# Shaping a minibinder for the bacterial ribonuclease P protein

Our target is the protein component of bacterial ribonuclease P: MLPREKRLSKSKDIKNILKNGKRVSMNGMSLYVLEGRGRIGFITTRGFKNAVCRNRARRRVRGAFESEKISLDNYDLLFVIRPEVSNLDFSEIQETVRGLISDVKNR

We start from this 82-residue minibinder: QHHHSREDIAAILAEFEEEAERMRKYENDLYPIFEKLIAELRAAIEKGNEKKVKNLIERLEDIAVIYDRLLDEEEEEEEEDQ

Predicted starting complex, target first:
Amino acid sequence: MLPREKRLSKSKDIKNILKNGKRVSMNGMSLYVLEGRGRIGFITTRGFKNAVCRNRARRRVRGAFESEKISLDNYDLLFVIRPEVSNLDFSEIQETVRGLISDVKNR
Amino acid sequence: QHHHSREDIAAILAEFEEEAERMRKYENDLYPIFEKLIAELRAAIEKGNEKKVKNLIERLEDIAVIYDRLLDEEEEEEEEDQ
Repeated sequence: MLPREKRLSKSKDIKNILKNGKRVSMNGMSLYVLEGRGRIGFITTRGFKNAVCRNRARRRVRGAFESEKISLDNYDLLFVIRPEVSNLDFSEIQETVRGLISDVKNR
Repeated sequence: QHHHSREDIAAILAEFEEEAERMRKYENDLYPIFEKLIAELRAAIEKGNEKKVKNLIERLEDIAVIYDRLLDEEEEEEEEDQ
């Protein structure tokens, strides 16, 4: 559970990172990164069966990210989660998160 | 599901073009990037660049989440935590 100041959740801020952020994608997830103040957000796309499935997908990706112990420093992060993530087990989600972070750092 | 058929891609492009027109009509601030990506998608389809077509469809879908108002649901949940 993140403090309110660490959440990237306001519509204005999400629009900004979608327009201006660096994007990488893998296994049904996109990661956007923009210079900012260490906030992170998790949103889902179309195509989930219901809100329970959407909330579960967000919780699993957030849990995987938190397990990686990555410092955000001066960057804002946004994960965009597609329904395909429901086909991955937790370790596959962890590997995907690691890969996305690695890819965005190499840009 | 390894690739979209030609008919599927045409339908997908048409839906994005309709969304772009609505964004333009209502002066949505995402319209410029959305229209740019649609133009790139058309070009990638003509060149048969399947990898670029897939990547562009995904990016357009990412942006479409705001149009579907999913972000408003997230904002309401966050404000209730105050």

The site is rich in positive charge, with target Lys15, Arg23, Arg46 and Arg82 alongside nonpolar Ile14, Leu18 and Ile43. The binder meets it mainly through helix 3.

Every structure here, and every verdict on whether binding improves, holds or declines, is computed rather than measured. Each round mutates the working design, our best so far, and only a variant that ranks better replaces it.

## The charged face of helix 3 and its flanks

Round one brings Glu58→Gln and Glu78→Thr, and the variant ranks worse. Binder Glu58 forms a salt bridge with target Arg23 and hydrogen-bonds to Ser25, while Glu78, in helix 4, has no lasting partner. Losing the bridge may be the cost, but the variant cannot be placed reliably, so its contacts are unknown.

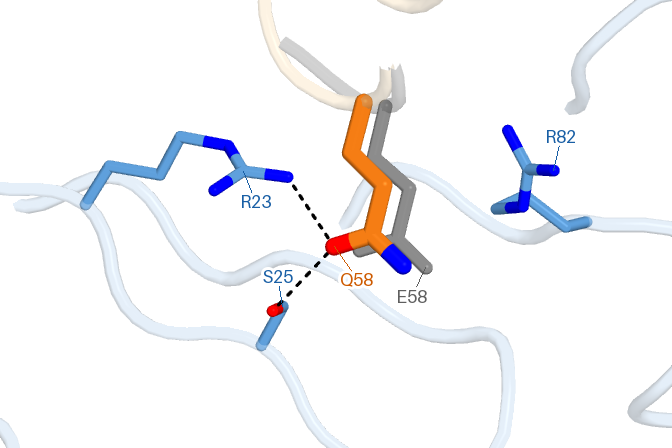
Glu58→Gln beside target Arg23, Ser25 and Arg82, with the old side chain gray, the new one orange and target residues blue. Only one of the repeated predictions is pictured each time, with dashes for its possible hydrogen bonds; the text follows the consensus of the predictions, so the two can differ.

Next, Arg59→Asp with Glu77→Ala is predicted to be damaging. Binder Arg59 rests against target Arg23, and Glu77 makes no steady contact. Aspartate seems a natural partner for arginine, but may be too short to preserve the packing. No trustworthy pose emerges to test that.

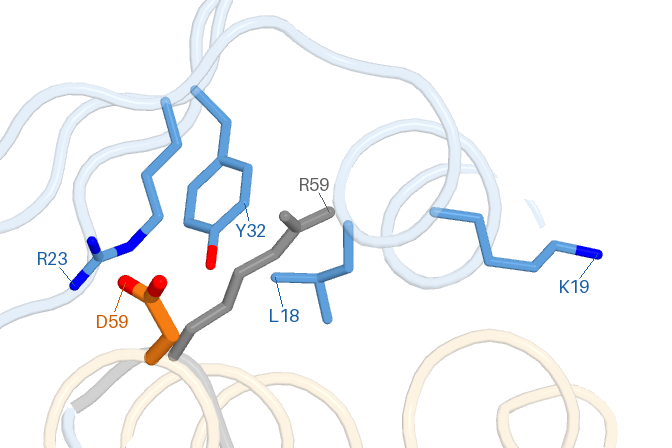
Arg59→Asp, overlaid on the earlier pose, near target Leu18, Lys19, Arg23 and Tyr32.

With Asp62→Leu and Glu74→Tyr, we expect a weaker binder. Binder Asp62 bridges target Arg23 and Arg82, hydrogen-bonds to Ser30 and Tyr32, and touches Val80. Binder Glu74 pairs with target Arg58. The new pose is uncertain, but neither replacement can form a salt bridge.

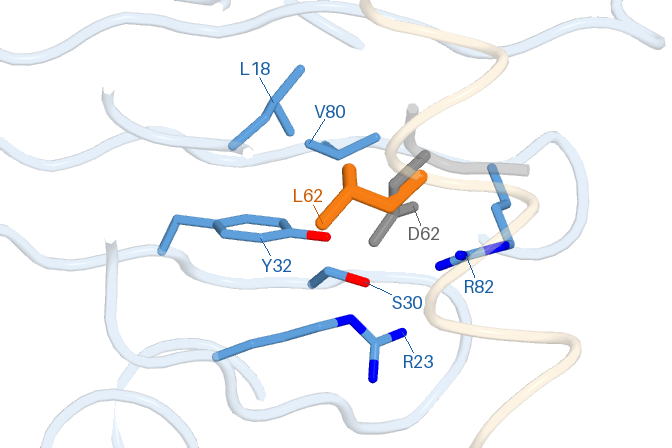
Asp62→Leu, overlaid on the earlier pose, among target Arg23, Ser30, Tyr32 and Arg82.

Round four, Asp62→Ala with Leu70→Tyr, is inferior by the score. Binder Leu70 has no consistent contact at this stage, so suspicion falls on the missing carboxylate, although the variant's placement is unresolved.

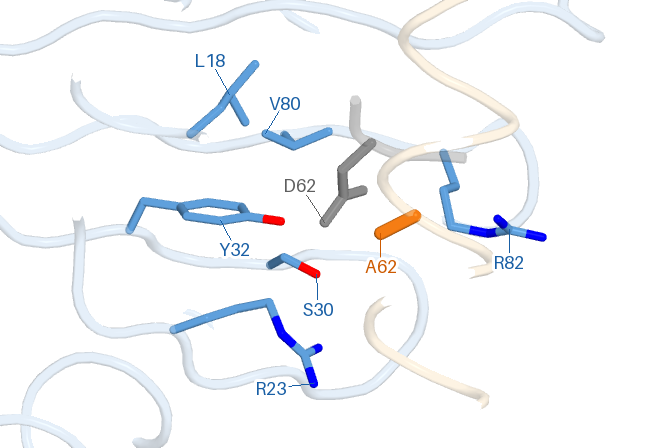
Asp62→Ala facing target Arg23, Ser30, Tyr32 and Arg82.

Leu30→Lys and Leu71→Val together rank worse. From helix 2, binder Leu30 leans on target Lys15 and Lys19, while Leu71 only grazes target Ser11. Another lysine could be repelled here, though we have no dependable structure to show it.

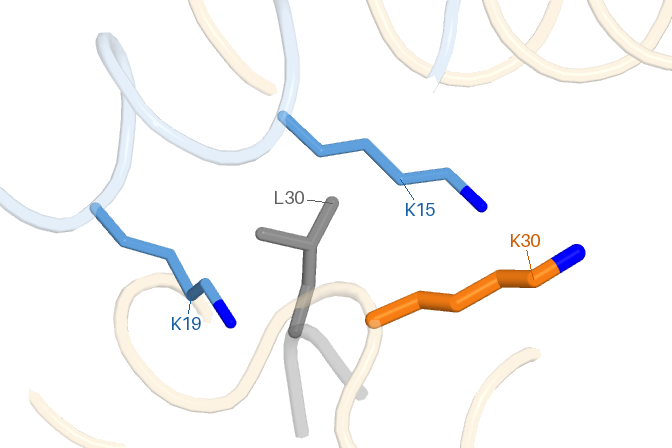
Leu30→Lys, overlaid on the earlier pose, beside target Lys15 and Lys19.

In round six, Leu30→Ala with Asp62→Asn is expected to weaken binding. Alanine offers the target's lysines less surface, and asparagine keeps aspartate's shape without its charge. Either could matter, and the pose is again unclear.

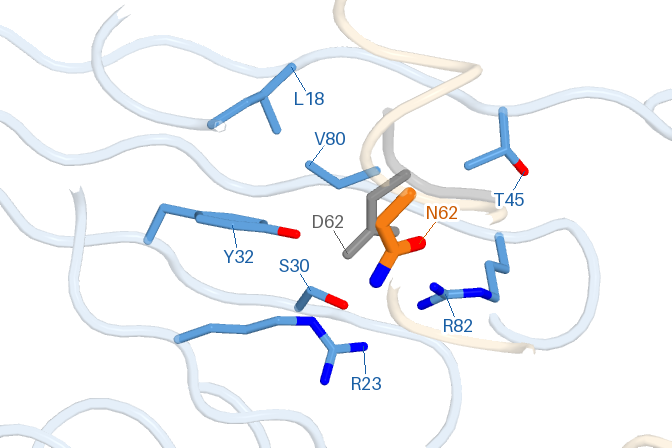
Asp62→Asn, overlaid on the earlier pose, near target Arg23, Ser30, Tyr32 and Arg82.

Then come Glu58→Arg and Leu71→Lys, which are predicted to be damaging. No convincing complex results. Plausibly, a positive charge at binder position 58 is unwelcome beside target Arg23 and Arg82.

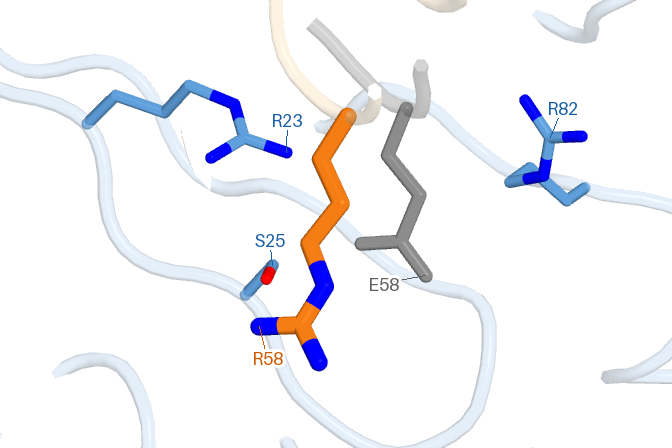
Glu58→Arg next to target Arg23, Ser25 and Arg82.

## Around target Arg46 and the binder's tail

Round eight, Ala64→Trp with Val65→Leu, is predicted to be tolerated, ranking about level. Binder Trp64 makes a backbone hydrogen bond with target Arg46, which alanine hardly reached. Position 65 keeps target Thr45 but trades Ile43 for packing and a backbone hydrogen bond with Arg46. As the pose shifts, binder Glu58 and Asp62 lose some packing, so gains and losses may cancel. We keep the starting design.

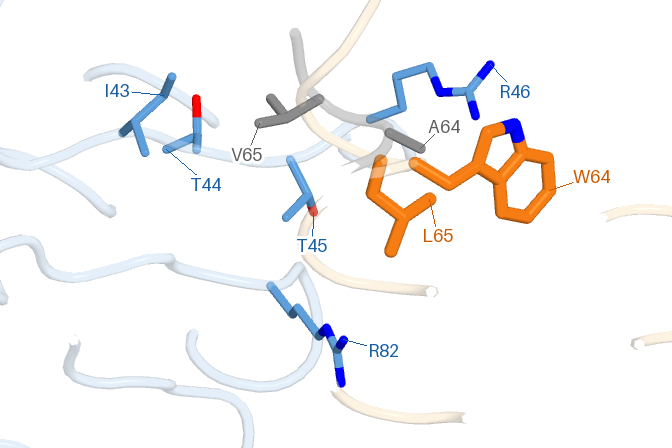
Ala64→Trp and Val65→Leu along target Ile43, Thr45 and Arg46.

Glu61→Gln with Gln82→Trp ranks better and becomes the working design. Binder position 61 gives up its salt bridge to target Arg82, and the terminal residue has no stable contact before or after. The binder shifts, bringing its Val65 against target Arg46, but the contacts do not clearly explain the gain.

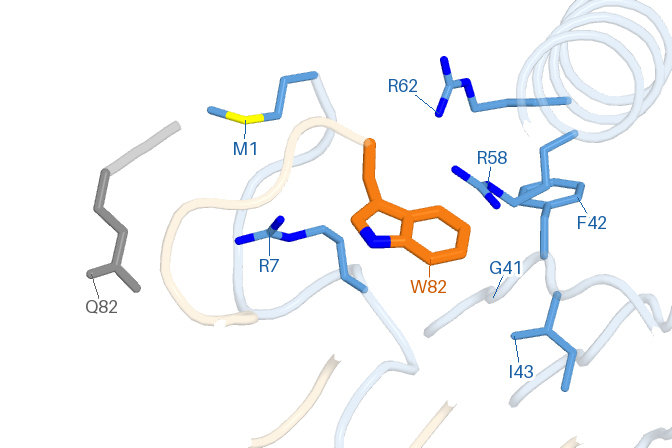
Gln82→Trp, with the old binder overlaid on the new pose, near target Phe42, Arg58 and Arg62.

In round ten, Asp81→Gln and the reversal Trp82→Gln prove inferior by the score. Neither position holds the target steadily, yet the pose moves and binder Val65 leaves target Arg46. The tryptophan may be useful, though its effect is not isolated.

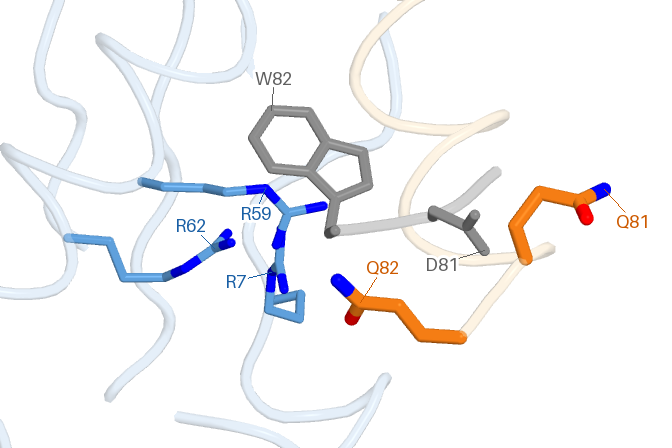
Asp81→Gln and Trp82→Gln, with the old binder overlaid on the new pose, near target Arg7, Arg59 and Arg62.

Glu19→Asp with Glu77→Arg is predicted to be advantageous, and we carry both forward. In helix 1, Glu19 has by now lost its initial salt bridge to target Arg46. The shorter aspartate restores it in a shifted pose, and binder Glu15 joins in. Position 77 loses only a faint touch on target Arg7 and Ser9, so the charge pairing is the more visible explanation.

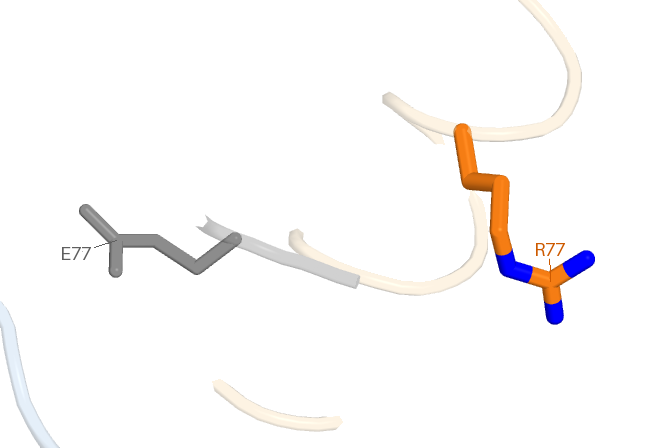
Glu77→Arg, with the old binder overlaid on the new pose and no target residue near enough to draw.

## Along the length of helix 3

Round twelve combines Asp62→Ala with Asp72→Ser and ranks far worse. Binder Asp72, in a loop, merely brushes target Arg54, whereas Asp62 holds the polar network we met earlier. Like every variant lacking Asp62, this one has no reliable pose.

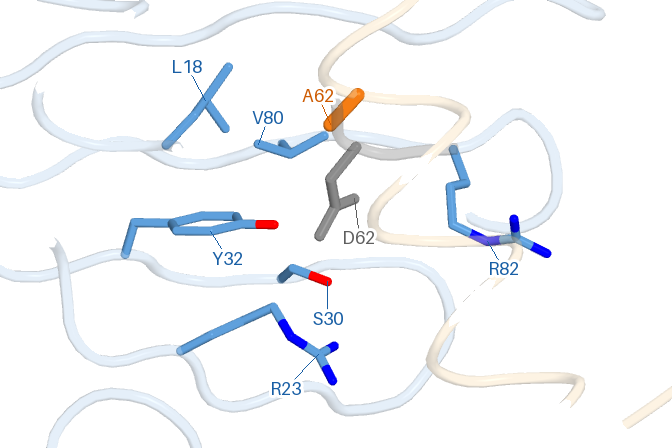
Asp62→Ala amid target Arg23, Ser30, Tyr32 and Arg82.

Glu58→Leu with Arg69→Leu is expected to give a much weaker binder. Leu58 still contacts target Arg82, but the salt bridges to Arg23 and Arg82 and the hydrogen bond to Ser25 disappear. Binder position 69 keeps target Ile14 while losing Ile43 and a hydrogen bond to the Ser9 backbone.

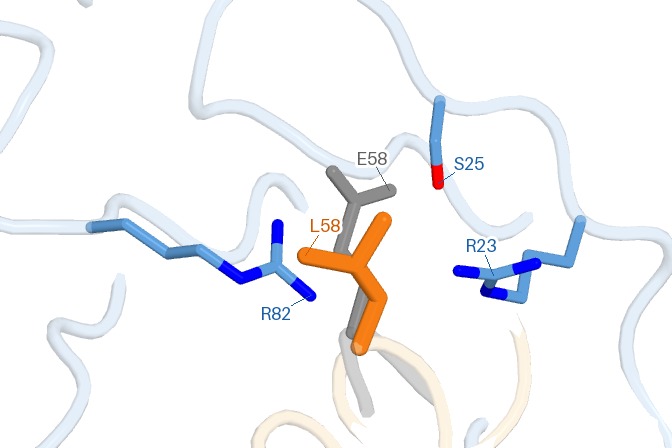
Glu58→Leu beside target Arg23, Ser25 and Arg82.

Asn55→Arg with Arg69→Asn ranks about the same, so the working design stands. Binder position 55 loses a marginal contact with target Arg23, and position 69 lets go of the target altogether. If Arg69 is this dispensable, Glu58 is the likelier source of the previous round's drop.

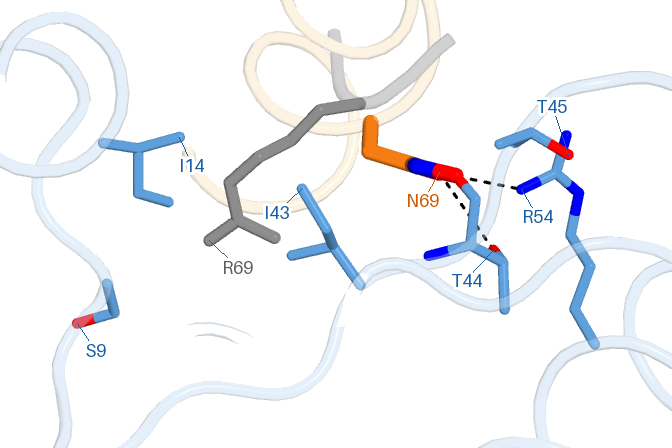
Arg69→Asn near target Ser9, Ile14 and Ile43.

In round fifteen, Gln61→Thr with Ile66→Leu is predicted to be severely damaging. Binder position 61 moves from target Arg82 to Thr45, and Leu66 adds target Leu18 to its Lys15 contact. Meanwhile the pose shifts, separating binder Asp68 from the target's Arg46 backbone and binder Arg69 from Ile43. Altered side-chain branching may seat the helix less well, but we cannot say which mutation is responsible.

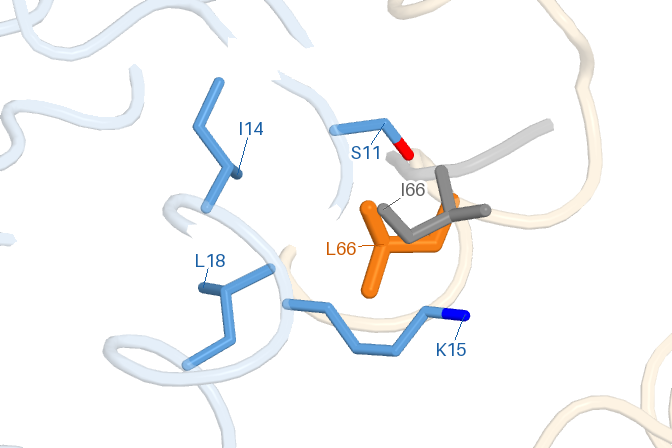
Ile66→Leu against target Ile14, Lys15 and Leu18.

## Helix 2 and the middle of helix 3

Leu30→Phe with Glu76→Asp is inferior by the score. The ring reaches target Leu18 as well as Lys15 and Lys19, while binder position 76 stays unengaged. However, binder Asp68 and Arg69 lose their hydrogen bonds to the target backbone, perhaps because the bulkier ring displaces the binder.

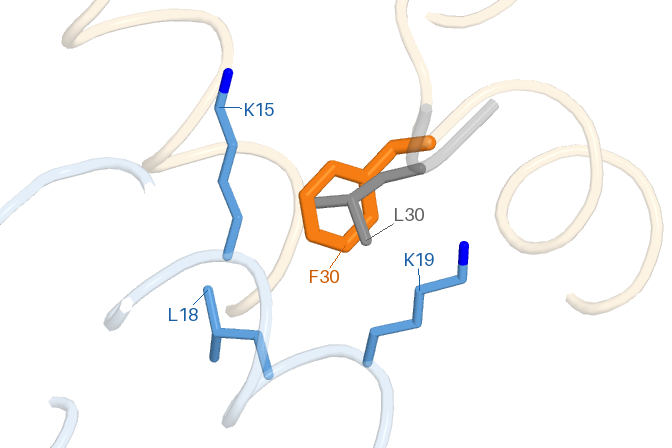
Leu30→Phe beside target Lys15, Leu18 and Lys19.

Round seventeen, Asn28→Pro with Val65→Ala, ranks far better and gives us a new working design. Position 28, in helix 2, loses a glancing contact with target Lys15, and Ala65 sits on target Thr45 where valine met Ile43. The binder resettles: its Glu27 and Asp29 pair with target Lys15, and its Ile63 meets Leu18. Some contacts go, including the bridge from binder Glu58 to target Arg23. Alanine may ease the fit, or proline may orient the neighboring acids.

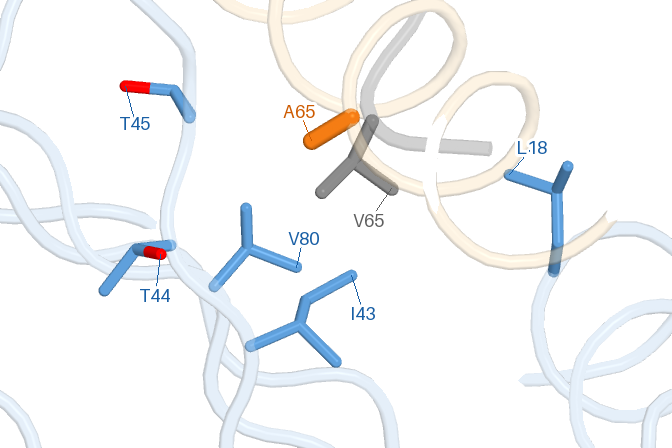
Val65→Ala near target Ile43, Thr44 and Thr45.

With Ala64→Val and Glu73→Lys, we expect a stronger binder, and both are kept. Binder Val64 lies against target Arg46, which alanine only skimmed, and the previously unengaged position 73 just reaches target Ser11. The added packing may outweigh the loss of binder Glu15's salt bridge to Arg46.

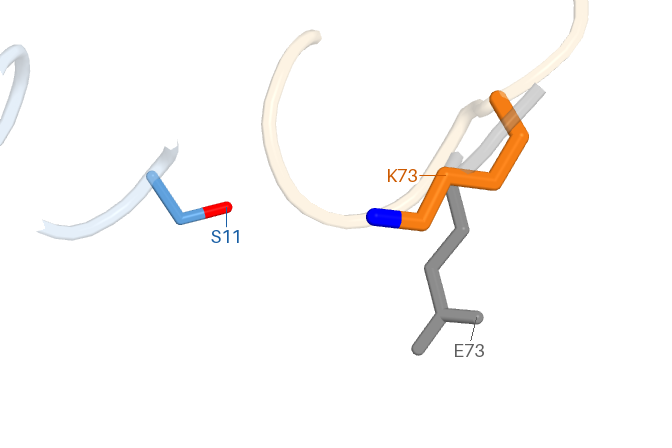
Glu73→Lys beside target Ser11.

Glu27→Asp with Ile33→Phe ranks worse. Binder position 27 still pairs with target Lys15, and position 33 still rests on Lys19. In the shifted pose, binder Trp82 gains packing, but Asp29, Ile66 and Arg69 lose target Lys15, Leu78 and Ile14 respectively, which may be a poor exchange.

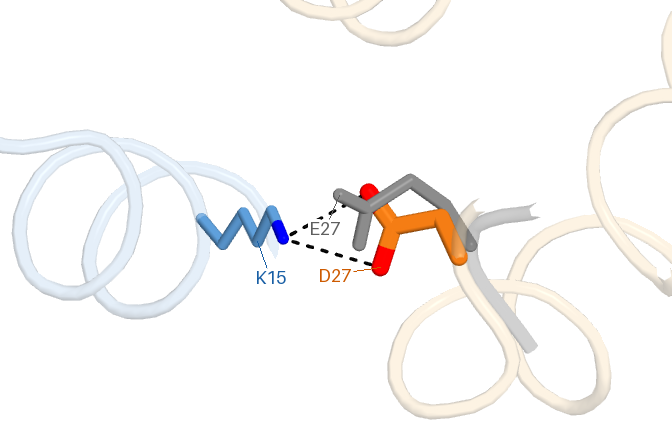
Glu27→Asp next to target Lys15.

## The whole interface

The best design comes from round eighteen and ranks far better than the start. It carries Glu19→Asp, Asn28→Pro, Glu61→Gln, Ala64→Val, Val65→Ala, Glu73→Lys, Glu77→Arg and Gln82→Trp.

Here is its sequence: QHHHSREDIAAILAEFEEDAERMRKYEPDLYPIFEKLIAELRAAIEKGNEKKVKNLIERLQDIVAIYDRLLDKEEEREEEDW

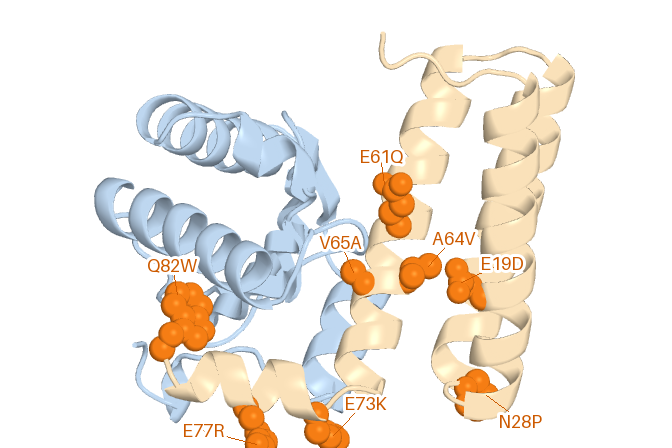
The final complex, with the target pale blue, the binder pale orange and side chains that differ from the start as orange spheres.

So what does this target want? Since mutations came in pairs, lessons about single positions are inferences. Above all, the predictions favor acids at binder positions 62 and 58, facing the target's Arg23, Ser25, Ser30, Tyr32 and Arg82 patch. They also favor acids at 19 and 68 for target Arg46, and at 27 and 29, around a proline, for target Lys15.

Between these anchors, they favor modest nonpolar side chains on the binder: Leu30, Ile63, Val64, a small Ala65, and Ile66 against target Ile14, Leu18, Ile43 and Leu78. The terminal tryptophan, modelled against target Arg59 and Arg62, may also help. They argue against removing the charge at binder position 58 or 62, placing lysine at 30, or enlarging 30 or 33 to phenylalanine.